The starting design was a 65-residue helical minibinder, modelled against a DUF1617 family protein from Paenibacillus.

Starting binder: MTKEERKELEKEFAKFVKENKEELKKLSIEELIQALRFLRGEPVSDEAEEGKEIVLEILKEKAKK

Target: MKIYNHQLEKLIVFLHSLELERKDSRMRTRFKNLLIDKLQTVMDETVEINKQYIAHDENNQPIKENGDYLIKDNVKRVADINELMNEAYEVPQDINNREMLLSIKDSVLNHSPATFKGDEADTYDMVCELVEQIEYE

Modelled complex:
Amino acid sequence: MKIYNHQLEKLIVFLHSLELERKDSRMRTRFKNLLIDKLQTVMDETVEINKQYIAHDENNQPIKENGDYLIKDNVKRVADINELMNEAYEVPQDINNREMLLSIKDSVLNHSPATFKGDEADTYDMVCELVEQIEYE
Amino acid sequence: MTKEERKELEKEFAKFVKENKEELKKLSIEELIQALRFLRGEPVSDEAEEGKEIVLEILKEKAKK
């Protein structure tokens, strides 16, 4: 199951919003926690990217203007961040994840609200496409 | 809202986050994710990056439970 890094926040919020019973609620919480851990890793990587583009003076000290770092080549910095956000987090469809992923697929497809509007509908469409990758036999 | 006003609000919020960790622990996961989205970090600053780190730490702690 491939999840692009830019999808993590909306997926976490969507999963948290589901009203689920017993085991399905525990499986949703387990998966949500995996996604939050990945989100932290992705955000830590953006900090490292930003550090690479901080301008330094002749004494090798970071240059600041009004508390903000001066950025050398902001176009490349944004491109590197976008590259990171377009990378995929792979959740393996193995024996260990079987119960969790099958519960997530069923919860999204069969235990979500009957109707969605506006941005919520676009988010549901995205989440459906993600869980349709789950194919155990 | 102007770009300057937005930037000042972001910095004020980053200071609030730093000074009020116990209050942020009361927020829901949805509210904590909205806080992350508000702390865009454009332009790059210590306040914005520190604020994001604090919110993520709290989010991760709530997720354990």

The binder's third and fourth helices lay along a helical face of the target. From helix 3, I29, E30 and I33 covered the patch around target I12, V13 and H16. From helix 4, L56 rested near target M43 and L59 against target I36. The connecting loop ran alongside the target loop containing Y69, while K7 and K11 of binder helix 1 formed salt bridges with target D68. All structures and binding outcomes here came from computational prediction, not from measurement.

Round 1 applied V44Q and K60W to the starting design, the first baseline, and was predicted to be severely damaging. Binder V44 had nestled against target N50, I71 and R77, with a backbone hydrogen bond to target Y69. Binder K60 had paired with target D37 and hydrogen-bonded to target Q40. The variant could not be placed reliably, so either the polar glutamine or the loss of lysine's charge might have been responsible.

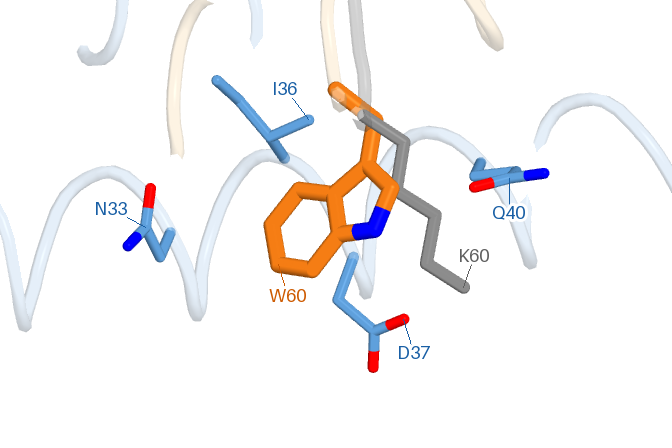
Binder edit K60W near target N33, I36, D37 and Q40, with the old side chain in gray, the new one in orange and target residues in blue. In every panel, a dashed line is a polar contact in that particular model; the discussion ignores those that don't recur across predictions.

In round 2, D46L scored far below the baseline. At the start of binder helix 4, D46 had formed a salt bridge with target K64 and a hydrogen bond with target Y69. Leucine's side chain can make neither, which probably explained why no dependable binding arrangement emerged.

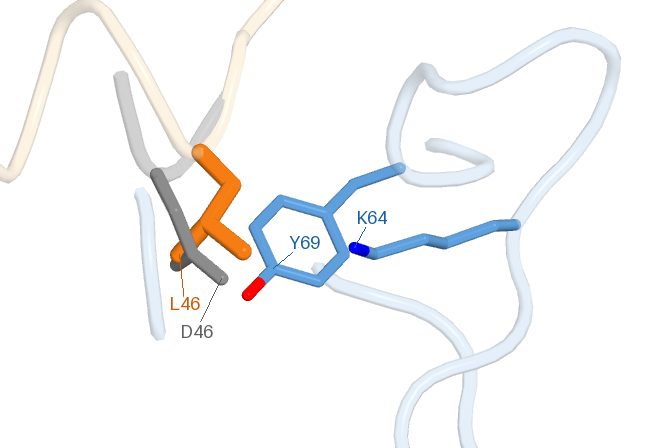
Binder edit D46L beside target K64 and Y69.

Round 3 combined R37P with E42K, and predicted affinity decreased. Binder R37 had only grazed target E9, whereas binder E42 had formed a salt bridge with target R77. Proline could have distorted helix 3, and lysine could have repelled the arginine, but the new complex was too uncertain to support either explanation.

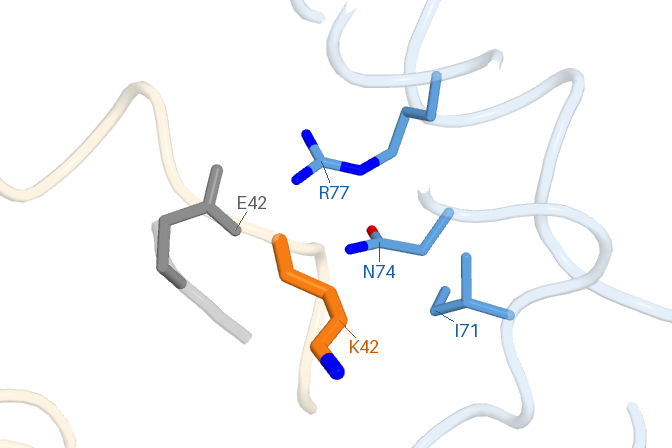
Binder edit E42K with target I71, N74 and R77.

V44T, alone in round 4, was predicted to be deleterious. Threonine has nearly the shape of valine but replaces a methyl group with a hydroxyl. Although the variant's placement was unreliable, the result suggested that the site beside target I71 preferred a nonpolar group, a reading also compatible with glutamine in round 1.

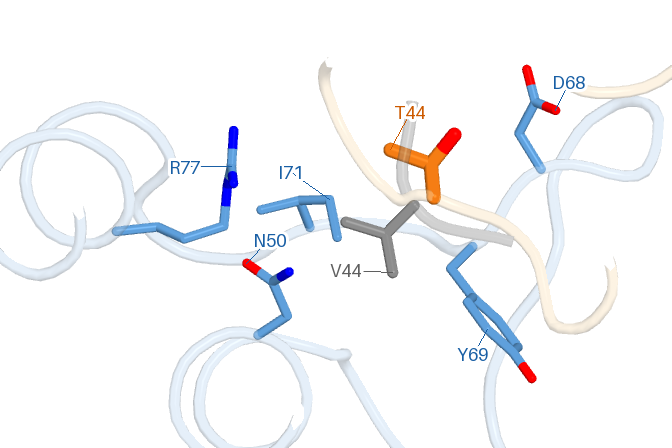
Binder edit V44T among target N50, Y69, I71 and R77.

Round 5 introduced I33R, giving what was expected to be a much weaker binder. Binder I33 had fitted against target E9, I12 and V13, and with arginine no convincing complex was found. Despite the nearby glutamate, a long charged side chain probably suited this largely hydrophobic patch poorly.

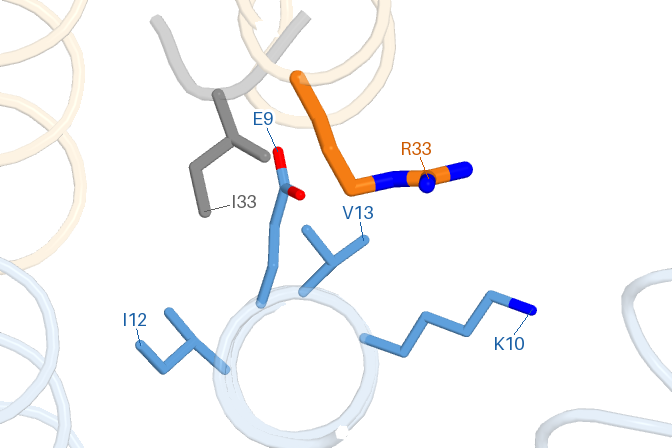
Binder edit I33R facing target E9, K10, I12 and V13.

Round 6, K11D with R37N, was predicted to be neutral. Binder position 11 gave up its salt bridge to target D68, and binder K60 lost its hydrogen bond to target Q40. Meanwhile, the new N37 hydrogen-bonded to target E9, which the arginine had merely brushed. The gain may have offset the losses, and neither edit was kept.

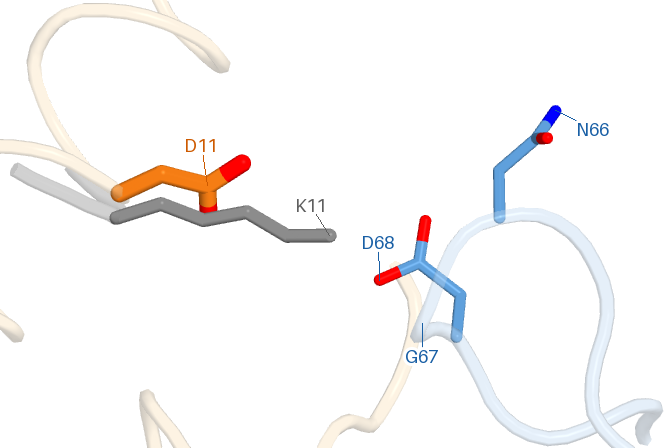
Binder edit K11D near target N66, G67 and D68.

With E30N and D46W in round 7, the design scored below the baseline. Binder E30 had leaned on target V13, and binder D46 had engaged target K64 and Y69. The new contacts could not be established. Removing the aspartate's charge was a plausible cause, as in round 2, but E30N could also have contributed.

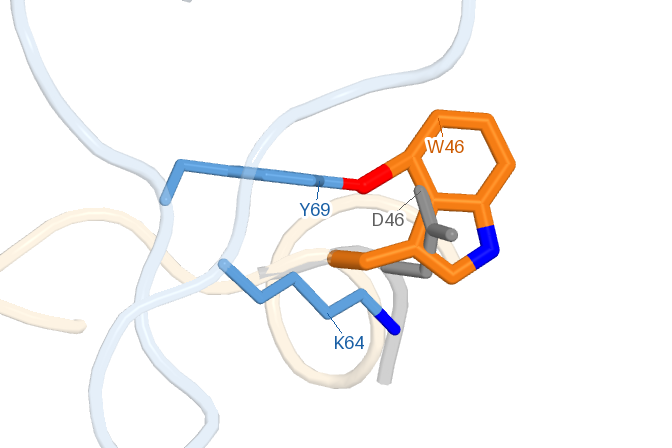
Binder edit D46W next to target K64 and Y69.

Round 8 paired L9Q with P43D and left predicted affinity essentially unchanged. Binder position 9 had no consistent contact with the target in either form. Binder P43 had rested on target D68, so the aspartate brought two negative charges together. Binder V44 lost its backbone bond to target Y69 and binder L56 lost touch with target L39, while binder R40 gained packing against target M85. The contacts did not clearly explain why this was tolerated, and the baseline stayed as it was.

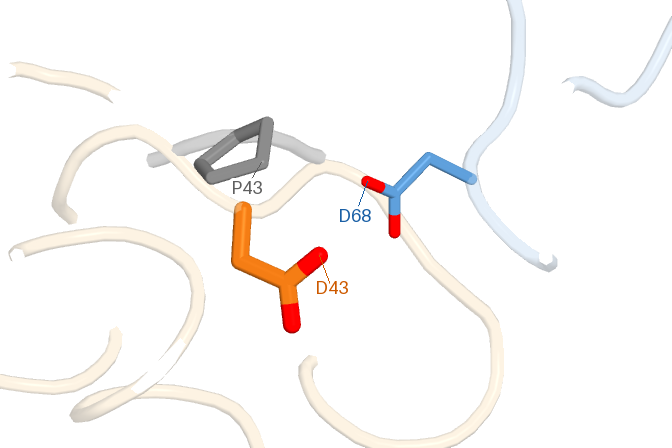
Binder edit P43D beside target D68.

P43W and D46W, together in round 9, were predicted to be strongly deleterious. Bulky rings replaced both the proline against target D68 and the aspartate that held target K64 and Y69. Crowding and lost polar bonds were reasonable suspects, though there was no trustworthy structure to check them against.

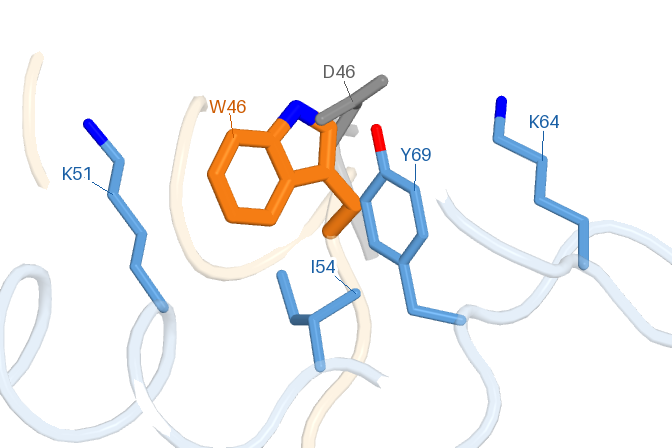
Binder edit D46W with target K51, I54, K64 and Y69.

Round 10 brought K11R and K52M, and predicted affinity increased. Binder R11 kept the salt bridge to target D68 and also packed against it, as arginine's broad, flat end can. Binder position 52 traded a glancing contact with target M43 for one with target V47. Elsewhere, binder E42 gained a hydrogen bond to target N74, while binder L56 and K60 lost packing on target L39 and Q40, respectively. Arginine offered the more visible explanation, but neither edit was tested alone. Both entered the baseline.

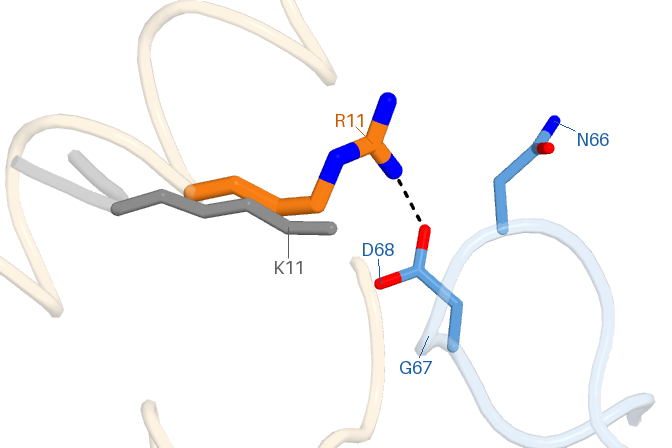
Binder edit K11R near target N66, G67 and D68.

In round 11, L24I with K65Q was predicted to be beneficial. Position 24, in binder helix 2, made no lasting target contact before or after, and the binder's terminal residue lost its faint touch on target T29. These contacts did not account for the gain. Both edits were carried forward.

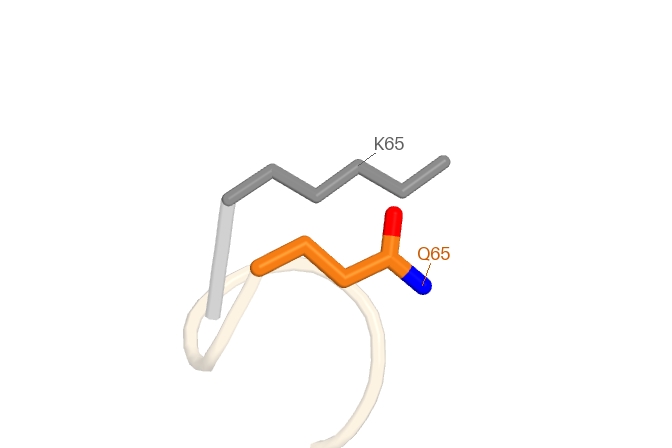
Binder edit K65Q, with no target residue near enough to be drawn.

R40T and K60Q made the round 12 design an expected weaker binder than the updated baseline. In that baseline, binder R40 formed a salt bridge with target E9 and lay against target M43, which threonine only skimmed. Binder Q60 replaced the salt bridge to target D37 with a hydrogen bond and packed against target I36. Binder M52 also gained packing on target M43 and V47, and the backbone of binder A63 bonded to target N33. These additions apparently did not make up for the lost charge pairs.

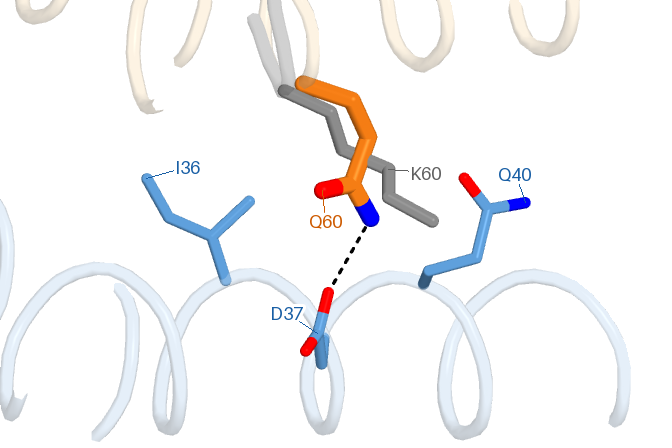
Binder edit K60Q facing target I36, D37 and Q40.

Round 13 combined R40T with V44P, and predicted affinity decreased sharply. Binder T40 still touched target M43 but could not form the salt bridge to target E9, and binder R37 lost its packing on that glutamate. Binder P44 preserved contact with target N50 and I71, but the backbone bond to target Y69 disappeared, consistent with proline's lack of an amide hydrogen. Binder M52 gained packing on target V47. Since the same backbone bond had vanished without a net penalty in round 8, the damage may have reflected the combined losses or a constrained loop.

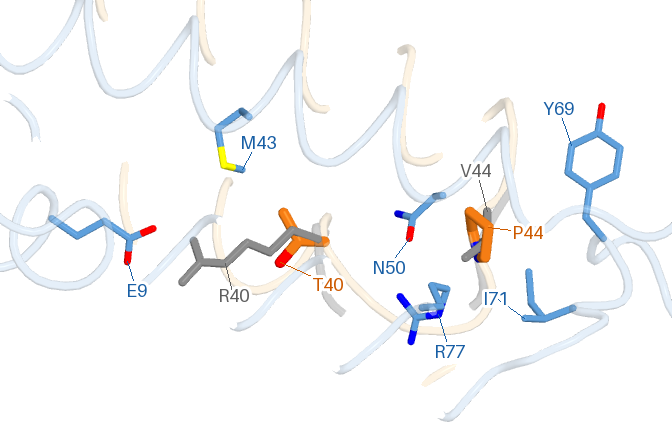
Binder edits V44P and R40T with target E9, M43, N50, Y69, I71 and R77.

P43S, the single edit of round 14, was predicted to be highly advantageous. Where proline had simply rested against target D68, serine hydrogen-bonded to it. The backbone of binder V44 also bonded to that aspartate, binder K7 packed against it, and binder R11 reached target G67, although binder E42 lost its salt bridge to target R77. A small hydrogen-bond donor, perhaps helped by a freer backbone, seemed to let the two loops fit more closely. This design became the baseline.

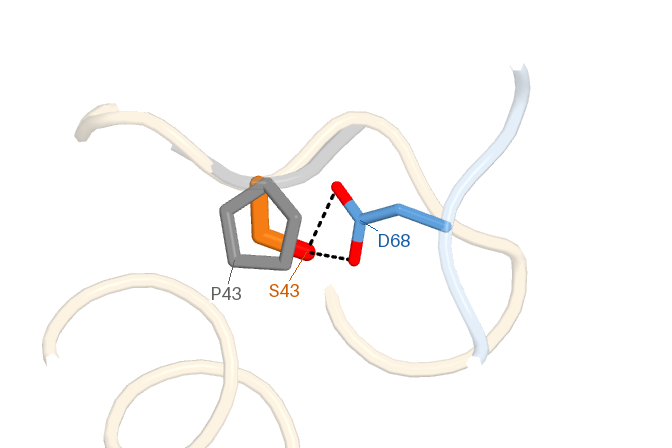
Binder edit P43S beside target D68.

Round 15 tested S43E, which scored far below the baseline. Glutamate still touched target D68 but presented a like charge in place of serine's hydrogen bond. The contacts just gained by binder K7, R11 and V44 also disappeared. Aspartate in round 8 had merely matched proline, so both results fitted the idea that losing serine's network mattered, whatever repulsion added.

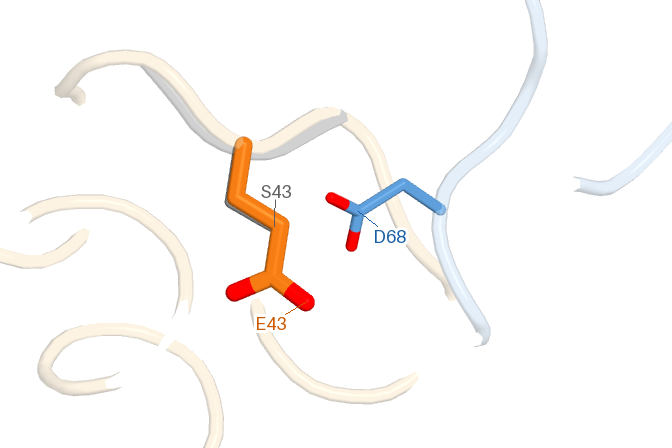
Binder edit S43E beside target D68.

In round 16, S45L with A63I was predicted to be very damaging. Binder S45 had lain against target D68, whereas leucine contacted target Y69. Binder I63 settled on target K32 and I36, which alanine had scarcely reached. Binder K7 gained a salt bridge to target D68 and binder L36 met target M43, but binder S43 lost its hydrogen bond to target D68. Disturbing the loop may have outweighed the added contacts, though the two edits were not separated.

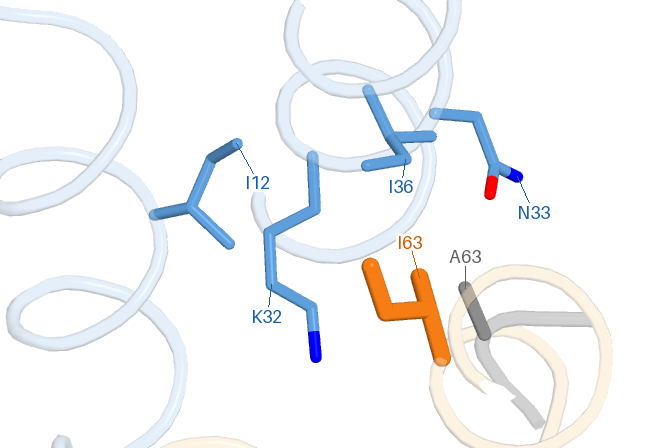
Binder edit A63I among target I12, K32, N33 and I36.

The best design overall was the round 14 baseline, carrying K11R, L24I, P43S, K52M and K65Q. Its interface was modelled with confidence, and it was expected to be a much stronger binder than the starting design.

Final binder: MTKEERKELEREFAKFVKENKEEIKKLSIEELIQALRFLRGESVSDEAEEGMEIVLEILKEKAKQ

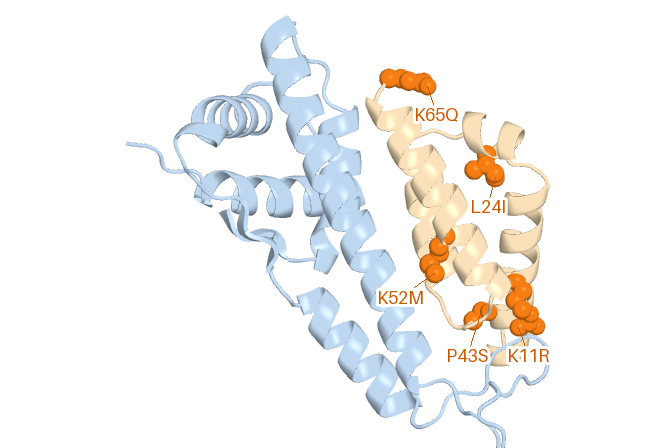
The whole final complex, with the target in pale blue, the binder in pale orange and side chains that differ from the start as orange spheres.

Taken together, the predictions favored a close polar fit to the target loop from K64 to I71. On the binder, that meant a small hydrogen-bond donor at 43 for target D68, nonpolar valine at 44 with its backbone free to pair with target Y69, and aspartate at 46 for target K64 and Y69. Binder R11 and S45 completed this patch, although their individual contributions were not isolated.

Along the target helices, the favored design kept hydrophobic side chains at binder 29, 33, 56 and 59, of which only 33 was tested. It also kept positive charges at binder 37 and 40 for target E9, and at binder 60 for target D37. Single edits argued against arginine at binder 33, glutamate at 43, polar threonine at 44 and leucine at 46. Paired edits suggested, less firmly, avoiding proline at binder 37 or 44, bulky side chains at 43, 45 or 46, and removal of the positive charges at 40 and 60.